The target was UPF0235 protein CL879_11825 from Chloroflexota, or possibly one domain of it.

Target sequence: MDLQIRVIPKAKRNSIEIGDDGLFKVRVTAVPARGKANDAVIALLSKLIGVPKRDIKIVRGHSARNKLVRVEGATAKQVIEKLSSD

Starting minibinder sequence: DERERRRRVAAALAAAEPSQVEATLRRRGSISPDMRVMPVRLGESGVRQFAVSRDDSALRFLSYSEQVAFYEELRRQ

Modelled complex:
Amino acid sequence: MDLQIRVIPKAKRNSIEIGDDGLFKVRVTAVPARGKANDAVIALLSKLIGVPKRDIKIVRGHSARNKLVRVEGATAKQVIEKLSSD
Amino acid sequence: DERERRRRVAAALAAAEPSQVEATLRRRGSISPDMRVMPVRLGESGVRQFAVSRDDSALRFLSYSEQVAFYEELRRQ
Repeated sequence: MDLQIRVIPKAKRNSIEIGDDGLFKVRVTAVPARGKANDAVIALLSKLIGVPKRDIKIVRGHSARNKLVRVEGATAKQVIEKLSSD
Repeated sequence: DERERRRRVAAALAAAEPSQVEATLRRRGSISPDMRVMPVRLGESGVRQFAVSRDDSALRFLSYSEQVAFYEELRRQ
């Protein structure tokens, strides 16, 4: 399944929330330097969804704030519920 | 004020059926015909939100303006 997100690097904490624009807003402490923020996003999503990092890929927007992320091994409902819980 | 408005909007969404929300979004042209609306629960508060999906494709939630549009349609009924 594919998930649209907006990434905010250099944040004070790792977090995920829903913005007024209706997108998952993903905060990571990592700097925006090549791949570091992307790696942190994948790690956070892997932890929260409960799938291996290899099953999470950024398929569009590698260098952009707005990214499309592909999650294997989980349904859209499962992903939403995992990302929306504590 | 804005905090009170946000609370009233949230309360209306919490009581809503997904089909009611979907109908509002379709009337506004906010979702394409192949998109669906599903309810989700956020955090321990159980505040209800709605996600928009298309098959296994990209997900988003209702924007605040979409939530307001639903709230205002309810008030007219």

All structures and changes in binding described here were computed, and none was measured.

## F61I

Binder F61, in strand 3, lay against target I18, G22 and F24 and shared a backbone hydrogen bond with G22. Its replacement by isoleucine was computed to be unfavorable, and the starting design remained the parent sequence. The mutant could not be placed reliably on the target. A shorter, branched side chain may have been unable to cover the hydrophobic surface beneath the ring.

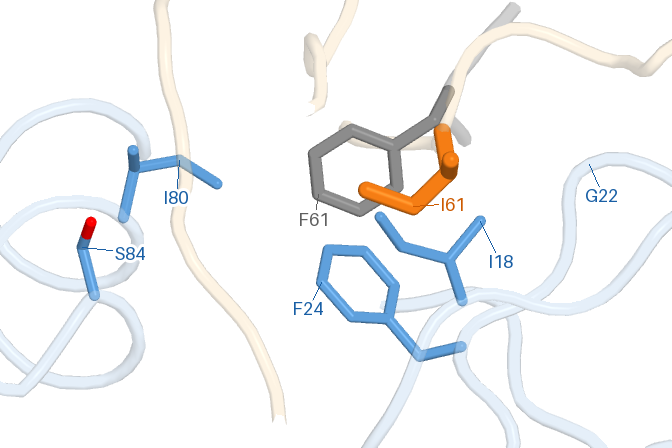
Binder F61I, with the old side chain in gray, the new one in orange, and target residues including I18, G22 and F24 in blue. These views use one predicted model apiece and draw its polar contacts as dashes; some don't hold up in repeat predictions, and the text doesn't count them.

## R60P

Proline replaced binder R60, a strand 3 residue that only grazed target G22 and L23. The mutant ranked far lower and was discarded. No dependable binding arrangement emerged. Since the arginine had made little contact, the likelier cause was the backbone: proline lacks an amide hydrogen and tends to distort strands.

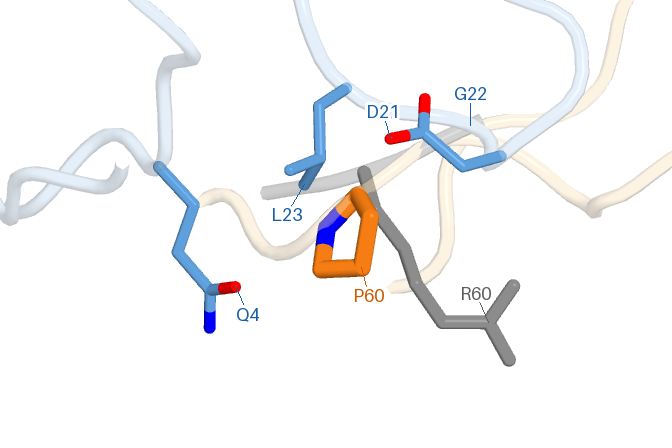
Binder R60P near target Q4, D21, G22 and L23.

## S63T

Binder S63 occupied a loop resting against target D21. Threonine here was expected to enhance affinity, and S63T entered the parent sequence. It kept the D21 contact, while binder R41 gained a backbone hydrogen bond with target L83. The branched side chain may have steadied the loop, although the local contacts did not explain the gain.

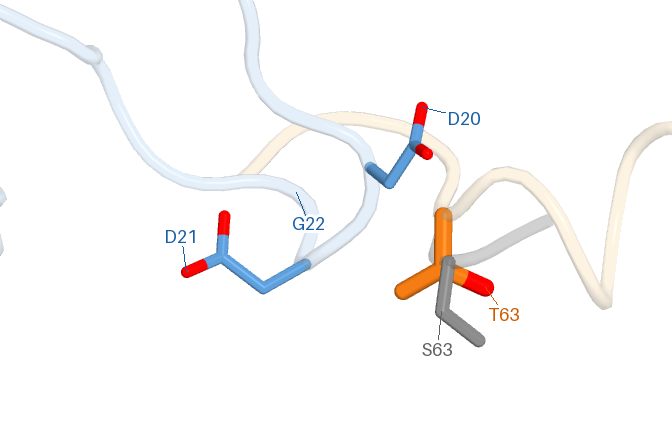
Binder S63T beside target D20, D21 and G22.

## G43S, A58F, L59Q and T63S

Before these substitutions, binder loop residue G43 had no lasting target contact, and T63 touched target D21. In strand 3, A58 skimmed target M1, D2 and A76, while L59 nestled among target M1, L3, A76, V79 and I80. The mutant ranked about level with the parent sequence and was not adopted.

The binder shifted, with F58 meeting target L3 and I80, Q59 and S43 making no steady contact, and S63 still touching D21. Target I80 gained binder F61 but lost M38 and V40. The new ring may have compensated for the missing leucine, but their effects were not separated.

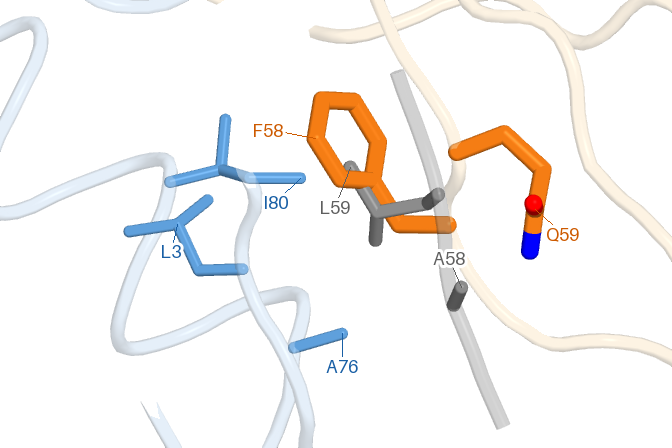
Binder L59Q and A58F near target L3, A76 and I80, with the old binder superimposed on the new pose.

## F61I with T63 present

Isoleucine again replaced binder F61, which now touched target L83 as well as I18, G22 and F24. The substitution was predicted to destabilize the complex greatly and was dropped. Again the model gave no reliable placement, suggesting that hydrophobicity alone could not stand in for the ring's shape.

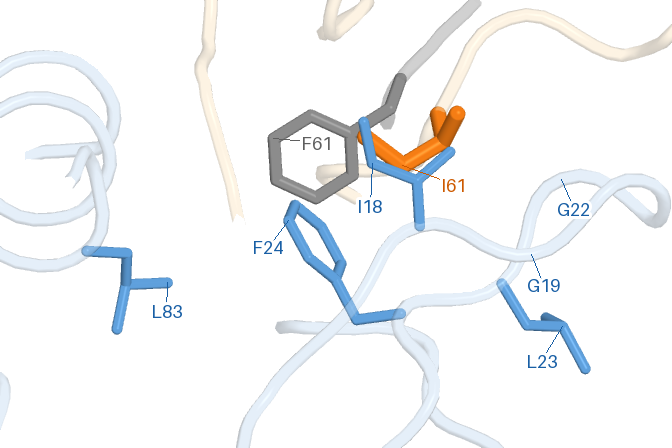
Binder F61I among target I18, G22, F24 and L83.

## D56F and Y64R

Binder loop residue D56 touched target T75 and shared a backbone hydrogen bond with A76, while binder Y64, in helix 3, made both kinds of contact with target D20. Together, D56F and Y64R were computed to be strongly unfavorable, and neither was kept.

R64 preserved the D20 contacts, but F56 leaned on target A76 without the hydrogen bond. Binder R41 lost its bond to target L83, and binder L42 left target F24 and L48. These losses plausibly contributed, though neither substitution could be blamed alone.

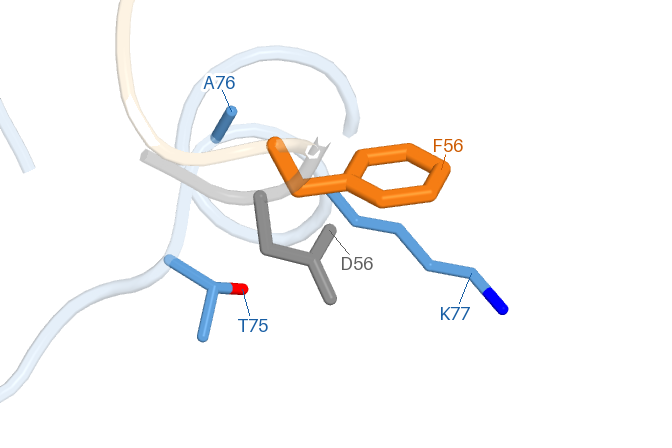
Binder D56F beside target T75, A76 and K77.

## R41F

Binder R41, in strand 1, paired its backbone with that of target L83. Phenylalanine here was expected to reduce affinity, so arginine stayed. The F41 backbone bonded to target S84 instead. Although binder D56 gained a hydrogen bond to target K77, binder L42 lost target F24 and L48, suggesting that strand 1 was less well seated.

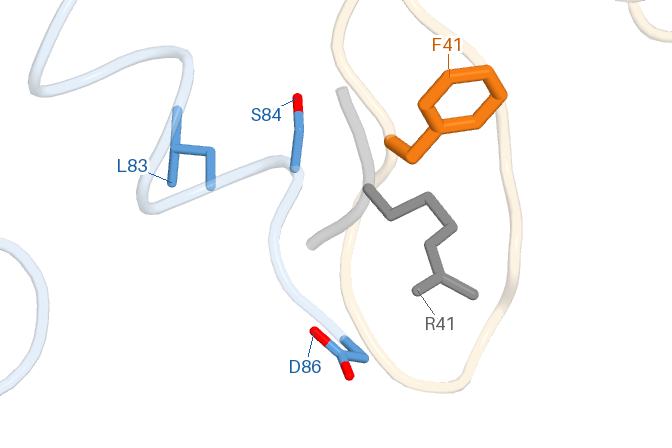
Binder R41F near target L83, S84 and D86.

## S57P

Binder S57, in strand 3, formed a backbone hydrogen bond with target D2. The proline mutant ranked far lower and was set aside. P57 scarcely reached D2, which bonded to binder L59 instead, and binder M38, P39 and V40 lost contacts with target I80, S84 and L83, respectively. Proline probably disturbed the strand pairing, with effects that spread across the interface.

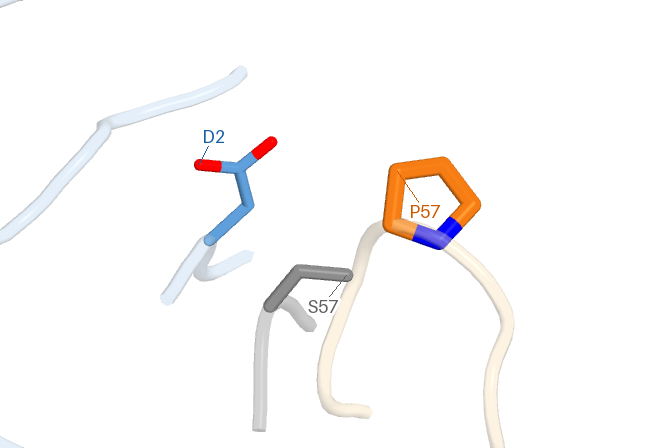
Binder S57P beside target D2, with the old binder superimposed on the new pose.

## F61Q

Glutamine replaced binder F61, which contacted target I18, G22, F24 and L83. A large reduction in affinity was expected, and phenylalanine was retained. Q61 kept the backbone bond to target G22 and touched G22, L23 and F24, but lost I18 and L83. Binder R41 also moved from target L83 to S85 and D86. A polar amide was probably a poor match for this hydrophobic patch.

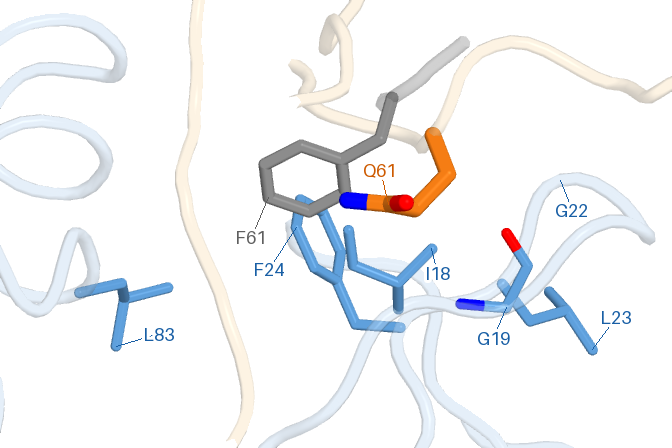
Binder F61Q among target I18, G22, L23, F24 and L83.

## L59Y

Binder L59 sat among the nonpolar target residues M1, L3, A76, V79 and I80. Tyrosine was predicted to destabilize the complex and was not carried forward. Y59 gained backbone bonds with target D2 and Q4 but lost L3 and V79. The binder shifted, shedding strand 1 contacts with target I80, L83 and S84. The larger ring apparently could not fit without displacing the binder.

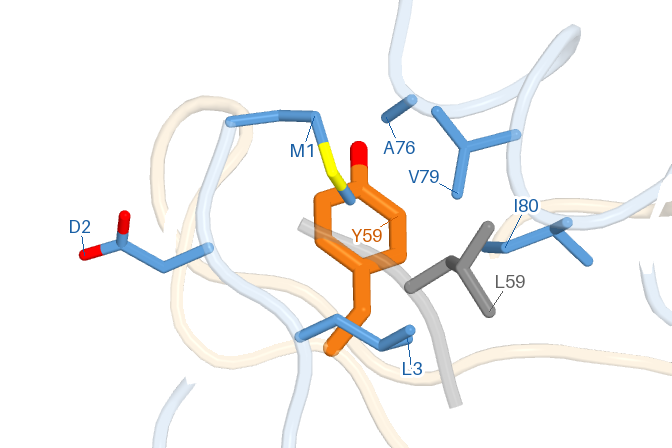
Binder L59Y near target M1, L3, A76, V79 and I80.

## M38H

Binder M38, in strand 1, rested on I80 of a target helix. The histidine mutant ranked higher and became the parent sequence. H38 still touched I80, binder V40 and A51 no longer did, and binder F61 gained target L23. The compact ring may have suited the helix surface, but this mixed exchange of contacts offered no clear explanation.

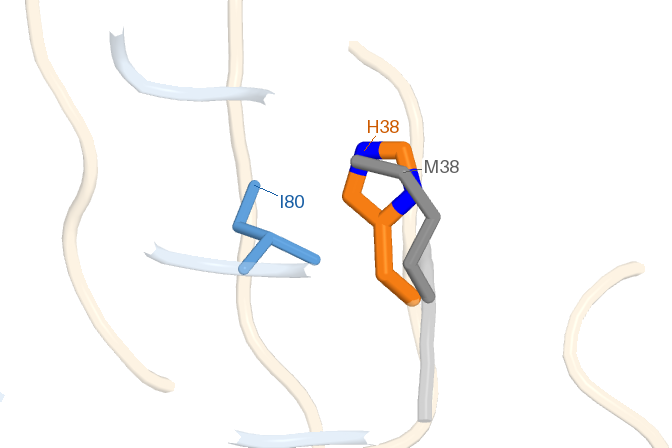
Binder M38H beside target I80.

## A58F

Binder A58, in marginal contact with target M1, D2 and A76, was changed to phenylalanine on its own. The substitution was computed to be roughly neutral, and the parent sequence stood. F58 merely brushed A76. Binder A51 regained target I80, while binder L59 lost target A76 and F61 lost L23. With L59 still in place, the ring may have had no access to target L3 and I80.

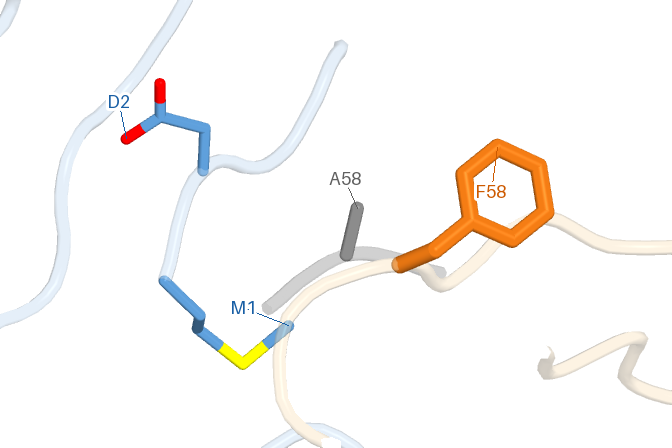
Binder A58F near target M1 and D2.

## L59I

Isoleucine replaced binder L59, which touched target M1, L3, A76, V79 and I80. Predicted affinity was essentially unchanged, and leucine was kept. I59 exchanged target V79 for F24 and held the rest, while binder D56 gained a hydrogen bond to the backbone of target K77. The patch seemed to accept either of these equally sized aliphatic side chains.

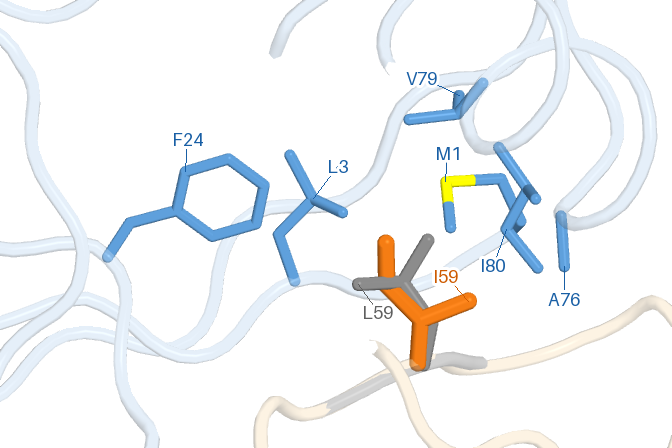
Binder L59I among target M1, L3, F24, A76, V79 and I80.

## E44P, V47E, Q49G and A58F

Binder loop residue E44 formed a salt bridge with target R13. In binder strand 2, V47 had no persistent contact and Q49 lay against target I18, while A58 in strand 3 grazed target M1, D2 and A76. The combined substitutions were predicted to stabilize the complex, and all four joined the parent sequence.

F58 now reached target L3, F24 and I80. P44 rested on target E17, and neighboring binder G43 gained a backbone bond with target I16. Against this, E47 brought a like charge near target E17, G49 hardly touched I18, and binder D56 and S57 lost backbone bonds with target A76 and D2. The engaged ring and newly anchored loop probably outweighed these costs. Because A58F alone had been neutral, any benefit from it appeared to depend on the accompanying changes.

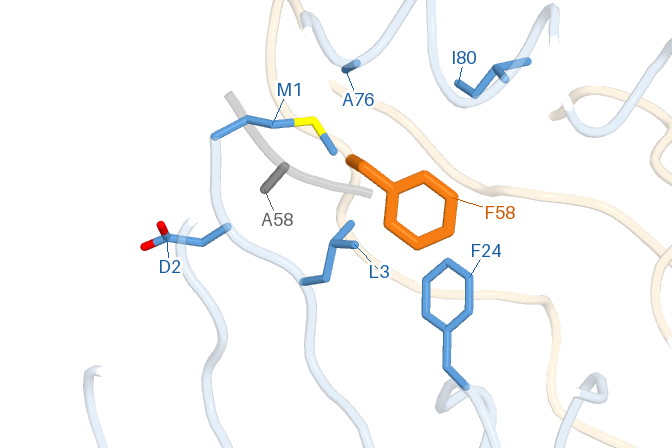
Binder A58F with target residues including L3, F24 and I80.

## R6L, V40L, R48H and L62F

Binder R6, in helix 1, formed a salt bridge with target D20, and V40, in strand 1, contacted target L83. Binder R48 in strand 2 and L62 in a loop lightly touched target I18 and G22, respectively. The mutant ranked far lower and was rejected. Its position on the target was too uncertain to assign contacts. Removal of the salt bridge or crowding by larger side chains could have contributed, but no single cause was isolated.

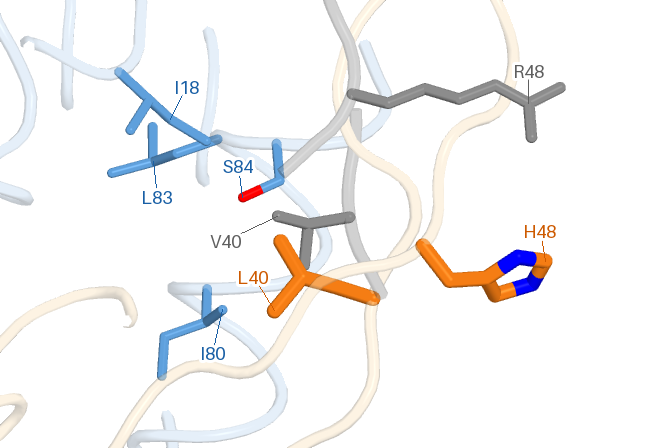
Binder V40L and R48H near target I18, I80, L83 and S84.

## F61W

Binder F61 now contacted target I18, G22, L23, F24 and L83. Tryptophan was computed to be highly unfavorable, leaving the parent sequence unchanged. W61 kept the G22 backbone bond and every neighbor except L83. However, the binder shifted, and although its L42 reached target L83, its P39, V40 and R41 lost their contacts with target S84 and L83. The bulkier ring probably pushed strand 1 out of position.

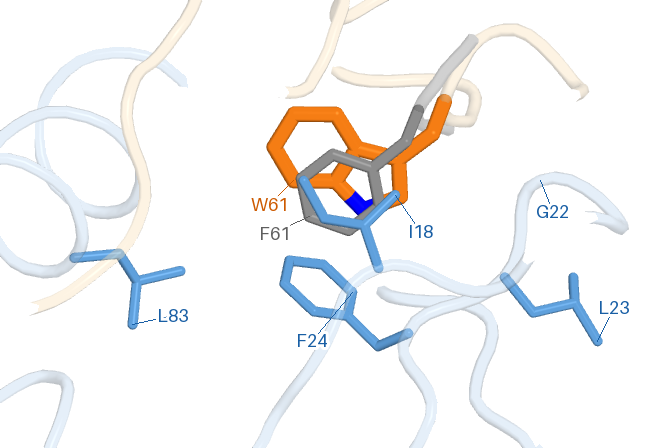
Binder F61W among target I18, G22, L23, F24 and L83.

## T24F and L59I

Binder T24, in helix 2, had no sustained target contact, and binder L59 by now only skimmed target Q4. Together, T24F and L59I were expected to enhance affinity, and both were kept. The new phenylalanine likewise made no steady contact, and I59 remained at the fringe of Q4, while binder D56 recovered its backbone bond with target A76. Contacts at the substituted positions did not explain the gain, and neither change could be credited alone.

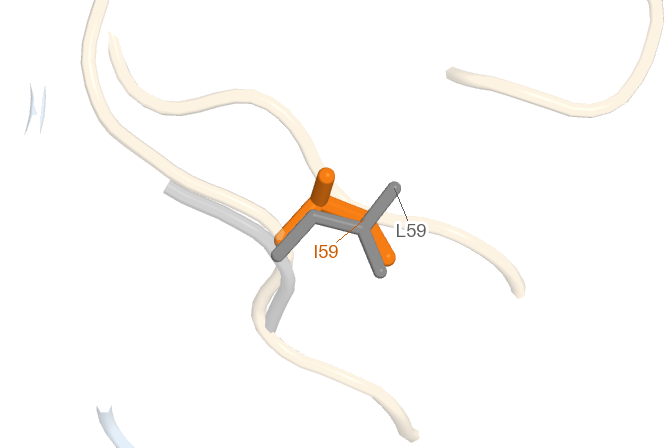
Binder L59I, with no target residue near enough to be drawn.

## The resulting design

That last mutant was the best overall and ranked far higher than the starting design, with a confidently predicted interface. It carried T24F, M38H, E44P, V47E, Q49G, A58F, L59I and S63T.

Final binder sequence: DERERRRRVAAALAAAEPSQVEAFLRRRGSISPDMRVHPVRLGPSGERGFAVSRDDSFIRFLTYSEQVAFYEELRRQ

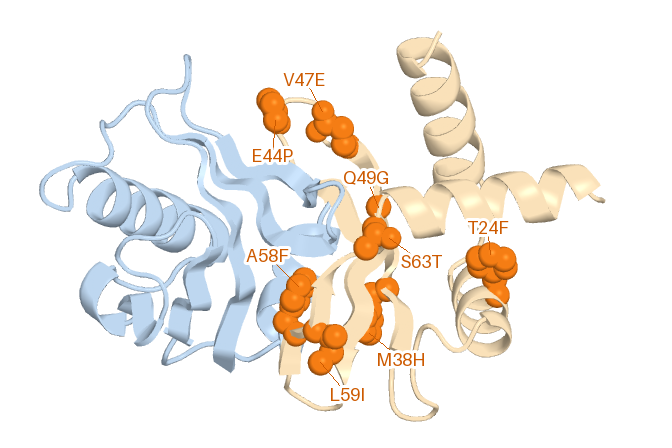
The final complex, with the target in pale blue, the binder in pale orange, and side chains that differ from the start as orange spheres.

## What the predictions favored

The predictions favored hydrophobic side chains against the target's strands and its I80 helix. Binder position 61 preferred phenylalanine, spanning target I18, F24 and L83, over smaller, polar or larger replacements. Target L3 and I80 accepted leucine or isoleucine at binder position 59 or, in a suitable context, phenylalanine at 58. Binder L42 covered target I16, I18, F24 and L48, while binder H38, A51 and V40 lined target I80 and L83.

Backbone hydrogen bonds from binder P39, R41, G43, D56, F61 and Y64 framed this core. At the target's acidic loop, binder R6 supplied a positive charge opposite D20, and threonine was favored over serine at binder position 63, against D21. The predictions argued against proline at binder positions 57 and 60, tyrosine at 59 and phenylalanine at 41. Loosening binder strand 1 from target L83 and S84 repeatedly accompanied lower predicted affinity, even when new contacts formed elsewhere.